# Design review: a nanobody against a Clostridium PTS subunit IIA

The target is subunit IIA of a Clostridium PTS lactose/cellobiose transporter.

Target sequence: MNEELIVMDIIVSAGEAKGYLYEALSKAKEGKFEEVDALFEKAEEALGRAHDIQTSLITREANGEKLNVSILFVHSQDHLMTCMSEKNLIREIIEMRRERQA

Starting nanobody (VHH) sequence: QVQLVESGGGLVQPGGSLRLSCAASGSLADMMLVGWYRQAPGEQRESVASMFLDDTGAYADSVKGRFTISRDNAKNTVALQMNSLKPEDTAVYYCHAWEESRSYDRLYWGQGTQVTVSS

In silico complex, binder last:
Amino acid sequence: MNEELIVMDIIVSAGEAKGYLYEALSKAKEGKFEEVDALFEKAEEALGRAHDIQTSLITREANGEKLNVSILFVHSQDHLMTCMSEKNLIREIIEMRRERQA
Amino acid sequence: QVQLVESGGGLVQPGGSLRLSCAASGSLADMMLVGWYRQAPGEQRESVASMFLDDTGAYADSVKGRFTISRDNAKNTVALQMNSLKPEDTAVYYCHAWEESRSYDRLYWGQGTQVTVSS
């Protein structure tokens, strides 16, 4: 297994998702909600890729494989987890703005 | 903002070689990770090679021993030397870089360069 590629893949996928999330928030602030839904779908696709990578690692560890865990590896988890948290919060903020527009 | 521009793609016969280059409009010295992804039509994007700072690089199993990533911070370029090319290496290749600092992180992508391996 190539841990550096795994780390890079997680960081890149989470970073891509975060970009879409903040773009969606920007469009919601402008009242362009038709664009928001499409951007959120892209964010969830990118985050799903990062999550699938994490799930595969958990499965391999559960099957007895010893994974090499570096500080950079842990840092990639920070990117994934903070992106998931930001997604949930941004969704709520967008819904609050959508309700005020209604 | 940093722009990444790939070059060096093209049509090549099986067993041939290509050298891809990625030029950055800003300093690569601030990029913690640089690397290459590829995507064939109808397939998901896959990581090919990556480099943390100036280390030796990491490679997908499918290209290990055939591809070599390198970077030249003086010229702000990242390169991918591709040897012993196979038809399954046919894809659009994308350069990317991850910039991270105390107040700023950002993912940059190139527009892609086509590599076609065909007899």
């Amino acid at each position: 297994m190539n841990e550096e590629l795994i780390v890079m893949d997680i960081i890149v996928s989470a970073g891509e998702a975060k970009g879409y999330l903040y773009e969606a928030l920007s469009k919601a602030k402008e009242g362009k909600f038709e664009e928001v839904d499409a951007l959120f779908e892209k964010a969830e696709e990118a985050l799903g890729r990062a999550h699938d990578i994490q799930t595969s690692l958990i499965t391999r560890e559960a099957n007895g494989e010893k994974l090499n865990v570096s500080i950079l590896f842990v840092h990639s988890q920070d990117h994934l987890m903070t992106c998931m948290s930001e997604k949930n919060l941004i969704r709520e903020i967008i819904e609050m703005r959508r309700e005020r527009q209604a | 903002q940093v722009q990444l521009v790939e070059s060096g793609g093209g049509l090549v016969q099986p067993g041939g070689s290509l050298r891809l280059s990625c030029a950055a409009s800003g300093s690569l010295a601030d990029m913690m990770l640089v690397g290459w992804y590829r995507q064939a039509p109808g397939e998901q994007r896959e990581s090919v090679a990556s480099m943390f700072l100036d280390d030796t690089g990491a490679y997908a199993d499918s290209v290990k021993g055939r591809f070599t990533i390198s970077r030249d911070n003086a010229k702000n370029t990242v390169a991918l030397q591709m040897n012993s090319l196979k038809p399954e290496d046919t894809a659009v290749y994308y350069c990317h870089a991850w910039e991270e600092s105390r107040s700023y992180d950002r993912l940059y992508w190139g527009q892609g360069t086509q590599v076609t391996v065909s007899s």

The site is mostly helical. Target Leu5, Met8, Ile11, Val12 and Leu72 offer a nonpolar surface, alongside the polar side chains of target Glu4, Asp9, Glu16, Lys18, His75 and His79. Numbering runs sequentially along each chain and follows no antibody scheme. Residues belong to the binder unless labelled as the target's.

All structures and outcomes here are computational predictions, and none is measured. Each mutant is compared with its parent sequence, the best design up to that point.

## 1. Trp98 to Leu

Trp98 in CDR3 rests against target Ile11, Gly15 and His79. Changing it to Leu is predicted to benefit binding, and this mutant becomes the parent sequence. Leu98 only grazes target Ile11 and His79, so added contact does not explain the gain. The bulky indole may have crowded the interface.

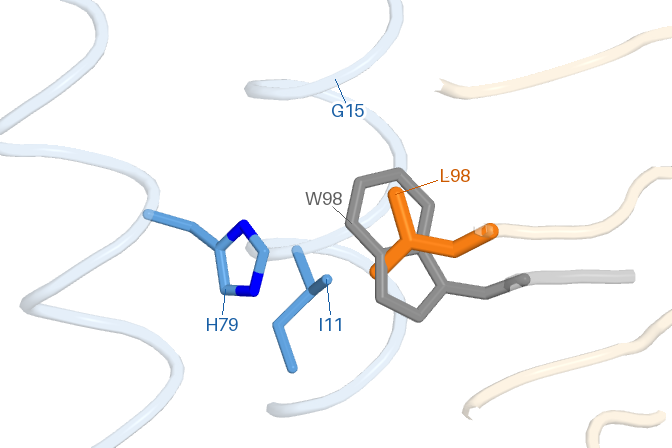
Trp98 to Leu near target Ile11, Gly15 and His79, with the old side chain gray, the new one orange and target residues blue. Only one of the repeated predictions is pictured each time, with dashes for its possible hydrogen bonds; the discussion ignores those that don't recur across predictions.

## 2. Leu33 to Gln

Leu33 in CDR1 lies against target Met8 and Ile11. With Gln in its place, the binder is expected to underperform the parent sequence. Gln33 keeps only target Met8, and His96 loses target Val12, although the Tyr59 backbone gains a hydrogen bond to target Asn2. A polar amide probably suits this greasy patch poorly.

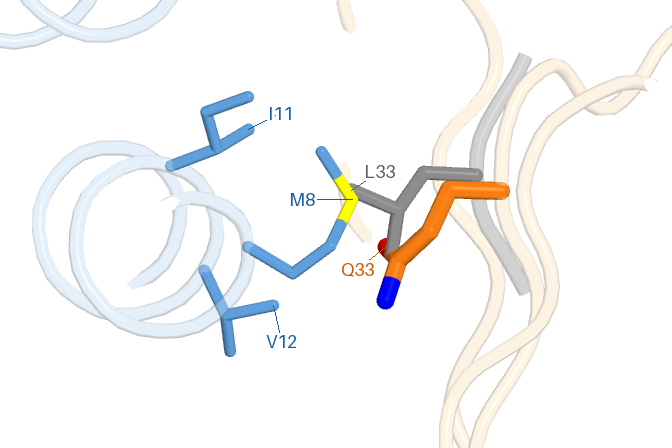
Leu33 to Gln, with target Met8, Ile11 and Val12.

## 3. Phe52 to Leu

Phe52 in CDR2 contacts target Leu72. Where Leu replaces it, predicted affinity is preserved, and the parent sequence stays as it is. Leu52 reaches both target Met8 and Leu72, suggesting that an aromatic ring is not essential here.

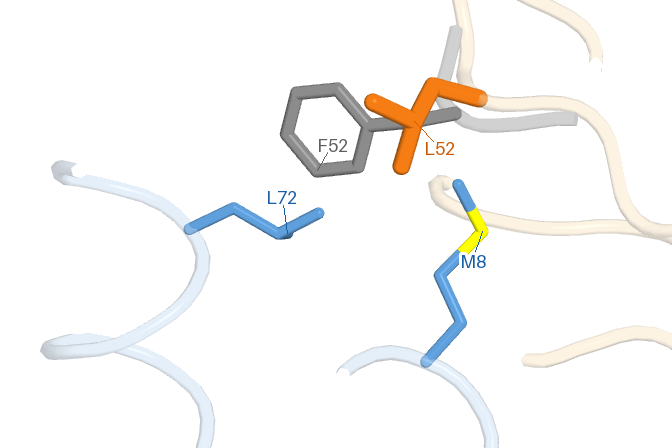
Phe52 to Leu, with target Met8 and Leu72.

## 4. Met31 to Phe and Glu100 to Asp

Met31 in CDR1 has no consistent target contact, while Glu100 in CDR3 hydrogen-bonds to target His75 and His79. The prediction for the pair is a large impairment, and neither mutation is kept. The mutant cannot be placed reliably on the target, so there are no contacts to show which change is responsible.

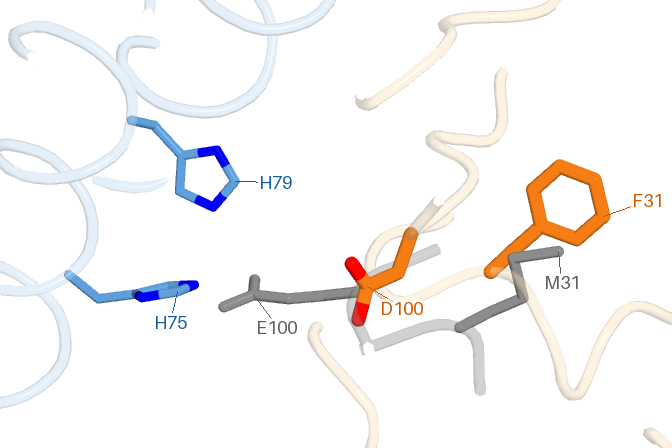
Met31 to Phe and Glu100 to Asp, with target His75 and His79.

## 5. Ala58 to Gly

Ala58 in CDR2 sits against target Glu4 and Leu5. Relative to the parent sequence, Gly is predicted to be detrimental to binding. Gly58 merely brushes target Asn2, Glu4 and Leu5. Removing the methyl group probably gives up useful packing and may loosen the backbone.

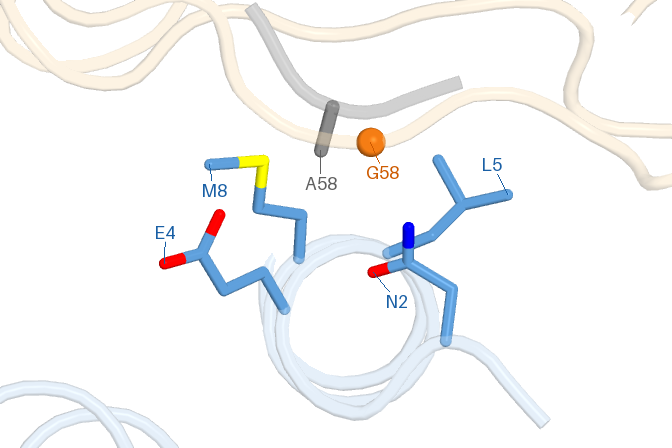
Ala58 to Gly, with target Asn2, Glu4, Leu5 and Met8.

## 6. Leu98 to Ile

Leu98 lightly touches target Ile11 and His79. With Ile here, the modelled binder underperforms the parent sequence. Ile98 packs against target Ile11 and Val12, and Tyr104 meets target Tyr22. However, His96 loses target Val12, and Glu100 loses its hydrogen bond and packing with target His75. Branching next to the backbone may shift CDR3, improving local contact at its neighbours' expense.

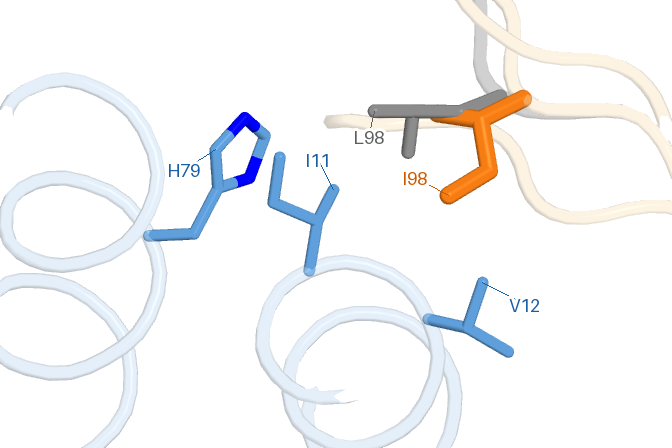
Leu98 to Ile, with target Ile11, Val12 and His79.

## 7. Glu100 to Asp

Glu100, the hydrogen-bond partner of target His75 and His79, now changes alone. With Asp, computed affinity slips. Asp100 makes no stable target contact despite carrying the same charge, so a side chain shorter by one methylene probably cannot reach the histidines. This may account for part of the larger loss in mutant 4.

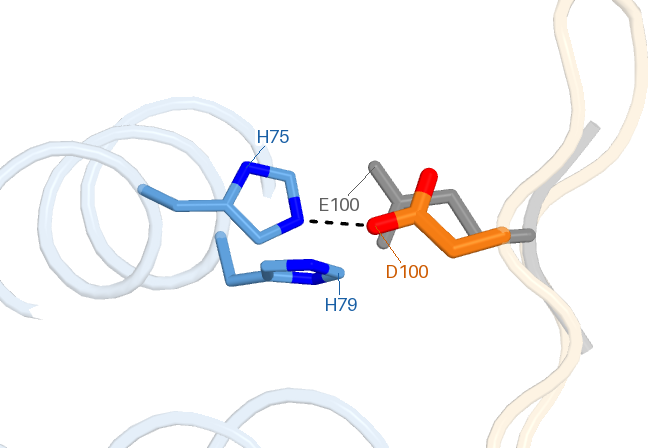
Glu100 to Asp, with target His75 and His79.

## 8. Ala58 to Val

Val adds bulk where Ala58 meets target Glu4 and Leu5. The computed verdict is a probable impairment. Val58 retains both contacts and adds target Met8, so the contacts alone do not explain the result. Since Gly also fares worse, the position may be sized for a methyl group.

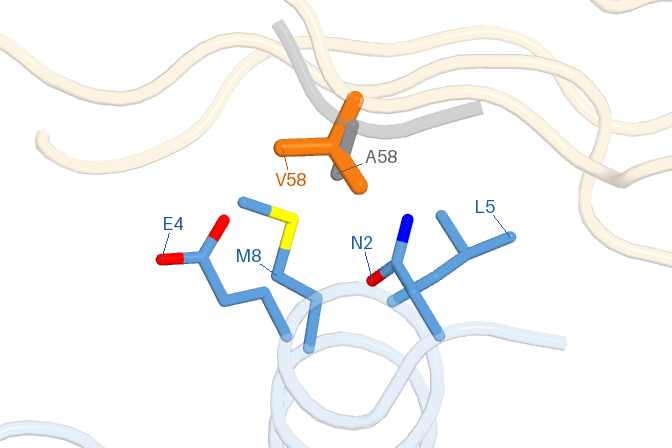
Ala58 to Val, with target Asn2, Glu4, Leu5 and Met8.

## 9. Phe52 to His

His puts a smaller, more polar ring where Phe52 touches target Leu72. The mutation is predicted to be neutral for binding, and the parent sequence retains Phe. His52 contacts target Met8 and Leu72, as Leu does, so the position appears to tolerate some polarity.

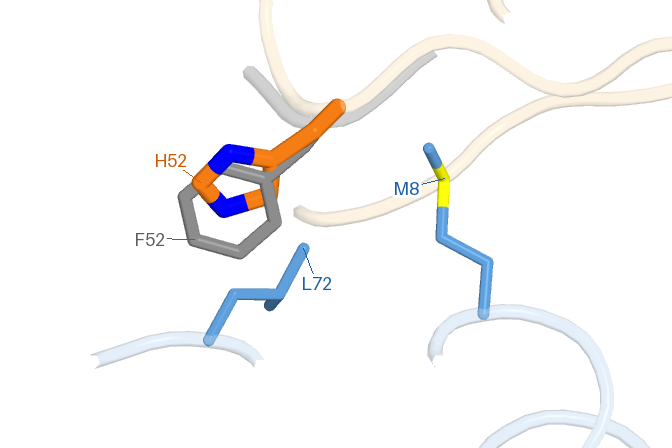
Phe52 to His, with target Met8 and Leu72.

## 10. Ala58 to Gly and Asp105 to Ser

Ala58 contacts target Glu4 and Leu5. Asp105 in CDR3 forms a salt bridge with target Lys18 and a hydrogen bond with target His79. With both mutations, the binder is predicted to fall far below the parent sequence. No dependable bound arrangement emerges. Gly58 is already unfavorable alone, and losing the salt bridge may compound that, but Ser105 is not tested separately.

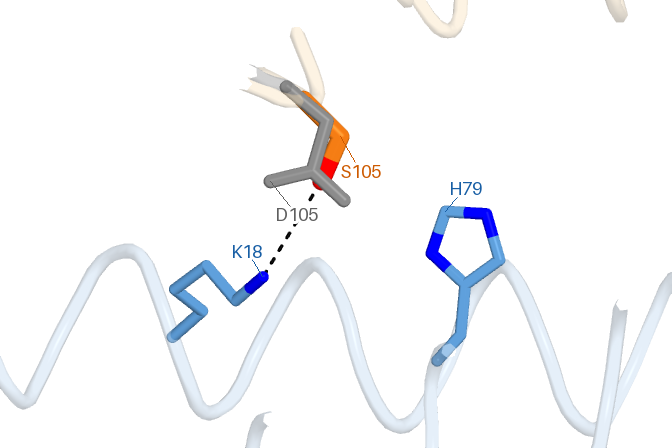
Asp105 to Ser, with target Lys18 and His79.

## 11. Leu98 to Val

Leu98 makes glancing contact with target Ile11 and His79. Where Val replaces it, predicted affinity drops. Val98 only skims target Ile11 and Val12. Tyr104 gains contact with target Lys18, but Asp105 loses its salt bridge to that lysine and Glu100 loses its hydrogen bond to target His79. As with Ile, a beta-branched residue seems to disturb the loop's polar contacts.

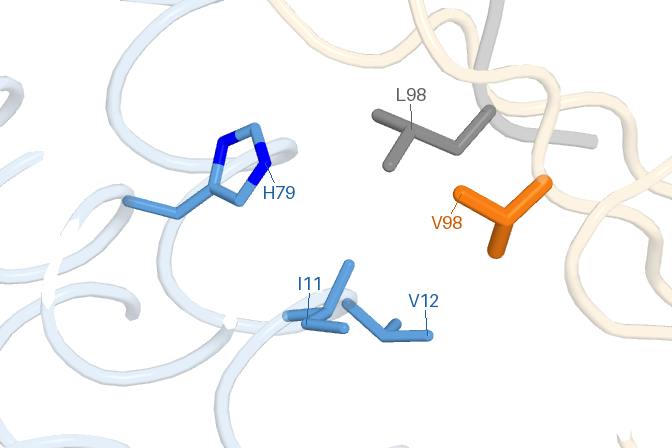
Leu98 to Val, with target Ile11, Val12 and His79.

## 12. Asp105 to Ile and Leu107 to Val

Asp105 pairs with target Lys18 and His79, while Leu107, also in CDR3, covers target Val12, Gly15 and Glu16. The prediction is a probable improvement, and both mutations enter the parent sequence.

Ile105 lies against target Gly15, Lys18 and His79, and Val107 keeps target Gly15 and Glu16. Leu98 settles onto target Ile11 and Val12, and Trp109 gains a hydrogen bond to target Glu16. Ser50 and His96 ease away from target Met8 and Val12, respectively. Glycine leaves a helix surface open, and nonpolar packing over target Gly15 may outweigh the lost salt bridge. Neither mutation can be credited alone.

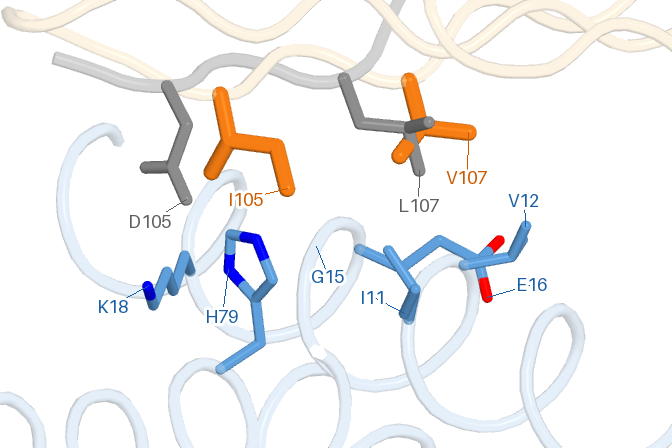
Asp105 to Ile and Leu107 to Val, with target Ile11, Val12, Gly15, Glu16, Lys18 and His79.

## 13. Leu33 to Tyr and Ser50 to Val

Leu33 contacts target Met8 and Ile11, and Ser50 in CDR2 just reaches target Leu5 and Met8. Together, the mutations are predicted to be strongly detrimental to binding. Tyr33 trades target Ile11 for Leu72, and Val50 presses on target Leu5 and Met8. Meanwhile, Met32 loses target Ile11 and Ala58 loses target Leu5. The combined bulk may lift these neighbours off the helix.

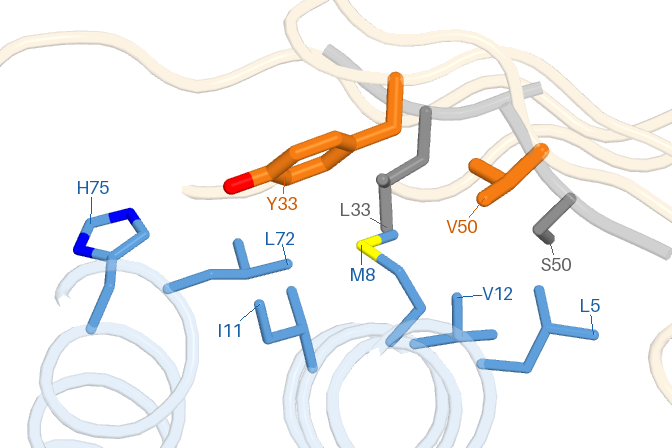
Leu33 to Tyr and Ser50 to Val, with target Leu5, Met8, Ile11, Val12, Leu72 and His75.

## 14. Leu33 to Tyr and Ala58 to Tyr

In the parent sequence, Leu33 meets target Met8 and Ile11, and Ala58 meets target Leu5. With both tyrosines in place, the binder is expected to perform far worse. Those contacts persist, with Tyr33 adding target Leu72 and Tyr58 adding target Glu4, but Met32 again loses target Ile11. Crowding is plausible, although the shared Tyr33 is not isolated in either double mutant.

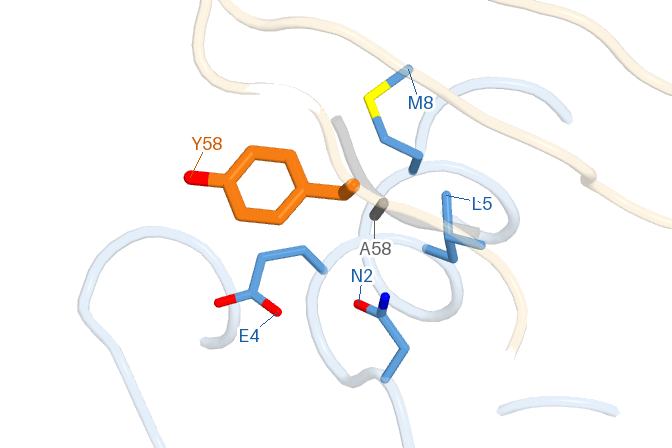
Ala58 to Tyr, with target Asn2, Glu4, Leu5 and Met8.

## 15. Leu98 to Tyr and Glu100 to Gly

Leu98 rests on target Ile11 and Val12, and Glu100 hydrogen-bonds to target His75 and His79. Where both are replaced, computed affinity falls sharply. Tyr98 keeps target Ile11 and hydrogen-bonds to target His79, but Gly100 has no lasting contact and Met32 loses target Ile11. The missing carboxylate and the return of a large ring at position 98 could both contribute.

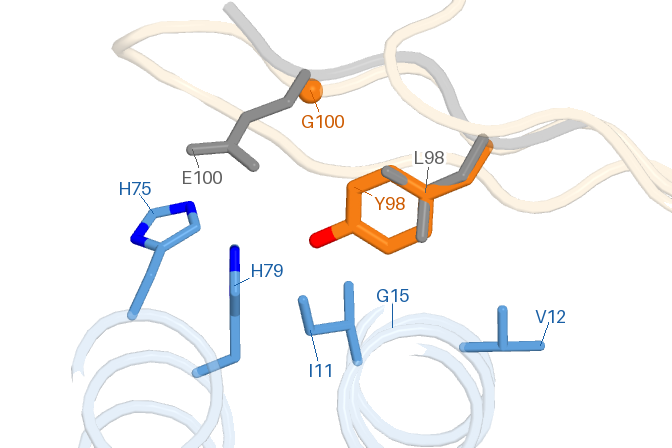
Leu98 to Tyr and Glu100 to Gly, with target Ile11, Val12, Gly15, His75 and His79.

## 16. His96 to Phe

His96 in CDR3 makes only faint contact with target Val12. Phe here is computed to be a probable improvement and joins the parent sequence. Phe96 packs against that valine, where a slightly larger, nonpolar ring is presumably a better partner than imidazole.

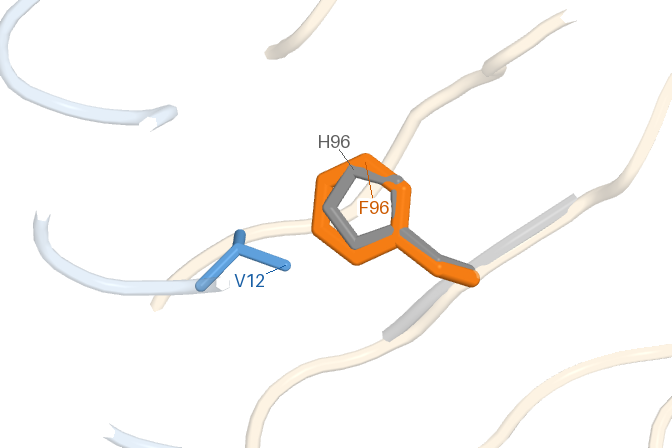
His96 to Phe, with target Val12.

## 17. Phe52 to Tyr

Tyr adds a hydroxyl to the Phe52 ring beside target Leu72. The change is expected to be neutral for binding and is not carried forward. Tyr52 keeps the same contact, and its hydroxyl appears to find no partner on the target.

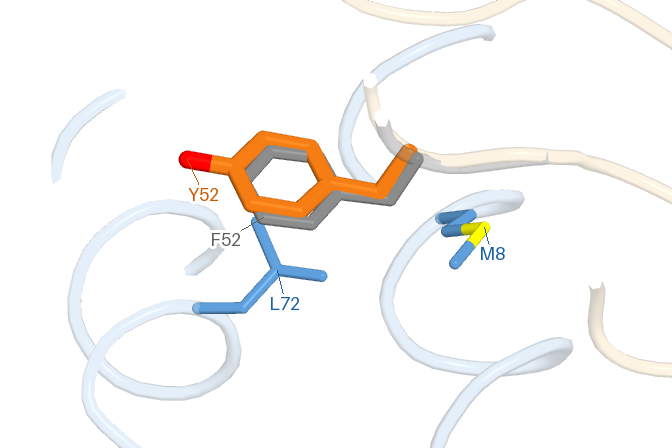
Phe52 to Tyr, with target Met8 and Leu72.

## 18. Leu33 to Arg

Leu33 covers target Met8 and Ile11. With Arg in place, the modelled binder greatly underperforms the parent sequence. Arg33 keeps target Met8 and forms a salt bridge with target Glu4, but leaves target Ile11. Met32 also loses target Ile11 and His75, and Phe52 loses target Leu72. The charge pair apparently cannot repay so much lost packing.

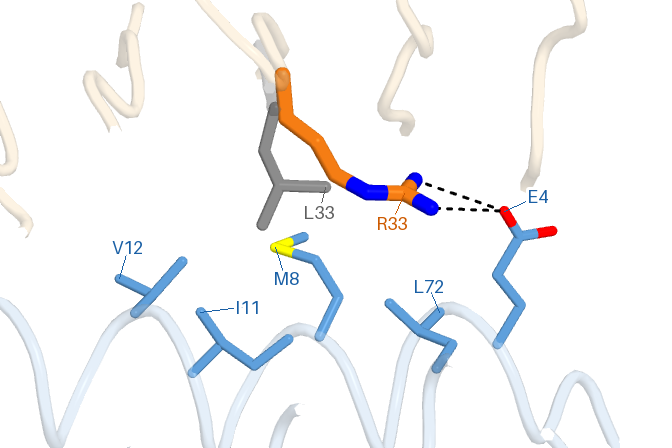
Leu33 to Arg, with target Glu4, Met8, Ile11, Val12 and Leu72.

## 19. Tyr59 to Pro

Tyr59 in CDR2 has marginal contact with target Leu5. Where Pro replaces it, predicted affinity slips. Pro59 touches that leucine just as lightly, and Ser50 gains packing with target Met8, so the contacts do not explain the loss. Proline may strain the local backbone.

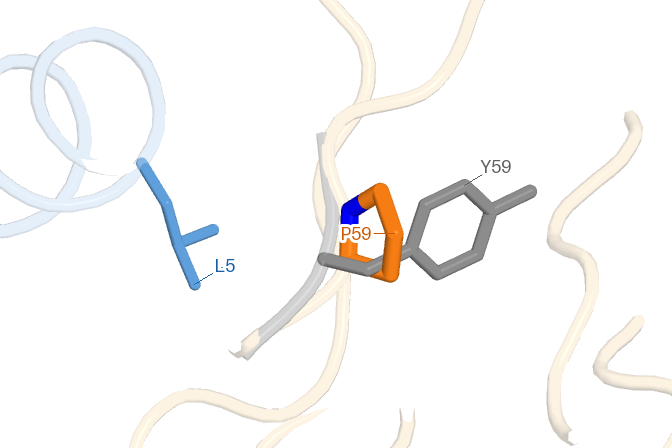
Tyr59 to Pro, with target Leu5.

## The resulting design

The best design is mutant 16, which carries His96 to Phe, Trp98 to Leu, Asp105 to Ile and Leu107 to Val, all in CDR3. It is predicted to bind far better than the starting nanobody, and its interface is modelled with confidence.

Final sequence: QVQLVESGGGLVQPGGSLRLSCAASGSLADMMLVGWYRQAPGEQRESVASMFLDDTGAYADSVKGRFTISRDNAKNTVALQMNSLKPEDTAVYYCFALEESRSYIRVYWGQGTQVTVSS

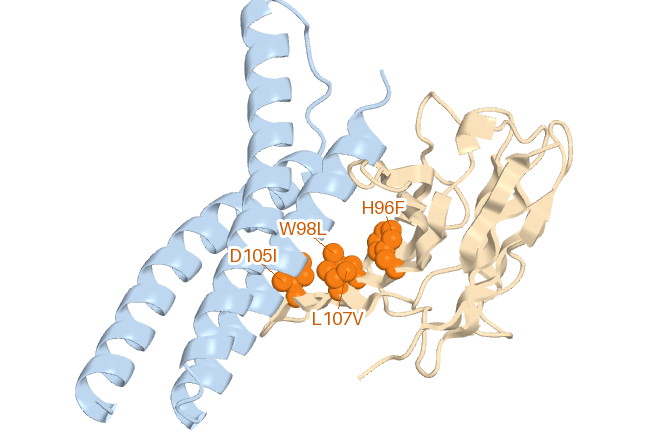
The whole final complex, with the target pale blue, the binder pale orange and side chains that differ from the start as orange spheres.

## What this target wants from a binder

The predictions favor nonpolar side chains of the right shape along target Met8, Ile11, Val12 and Gly15. That means Leu33, Phe96 and Leu98, with Ile105 and Val107 taken as a pair and Met32 left in contact with target Ile11. They also favor a small Ala58 beside target Leu5, and the full reach of Glu100 toward target His75 and His79. Position 52 is permissive, with Phe, Leu, His and Tyr faring about equally.

The framework also takes part in the modelled interface, though these positions are untested. Tyr37 hydrogen-bonds to target Asp9, Arg45 forms a salt bridge with target Glu16, Ser47 touches target Leu5, and Trp109 contacts target Val12 and Glu16.

The predictions disfavor Gln or Arg at position 33, Gly or Val at 58, Pro at 59, Trp or beta-branched residues at 98, and a shorter side chain at 100. Tyr at 33, 58 or 98 is suspect, on evidence from double mutants only. A new contact is a poor guide by itself, since several mutants gain one, lose a neighbour's and fare worse overall.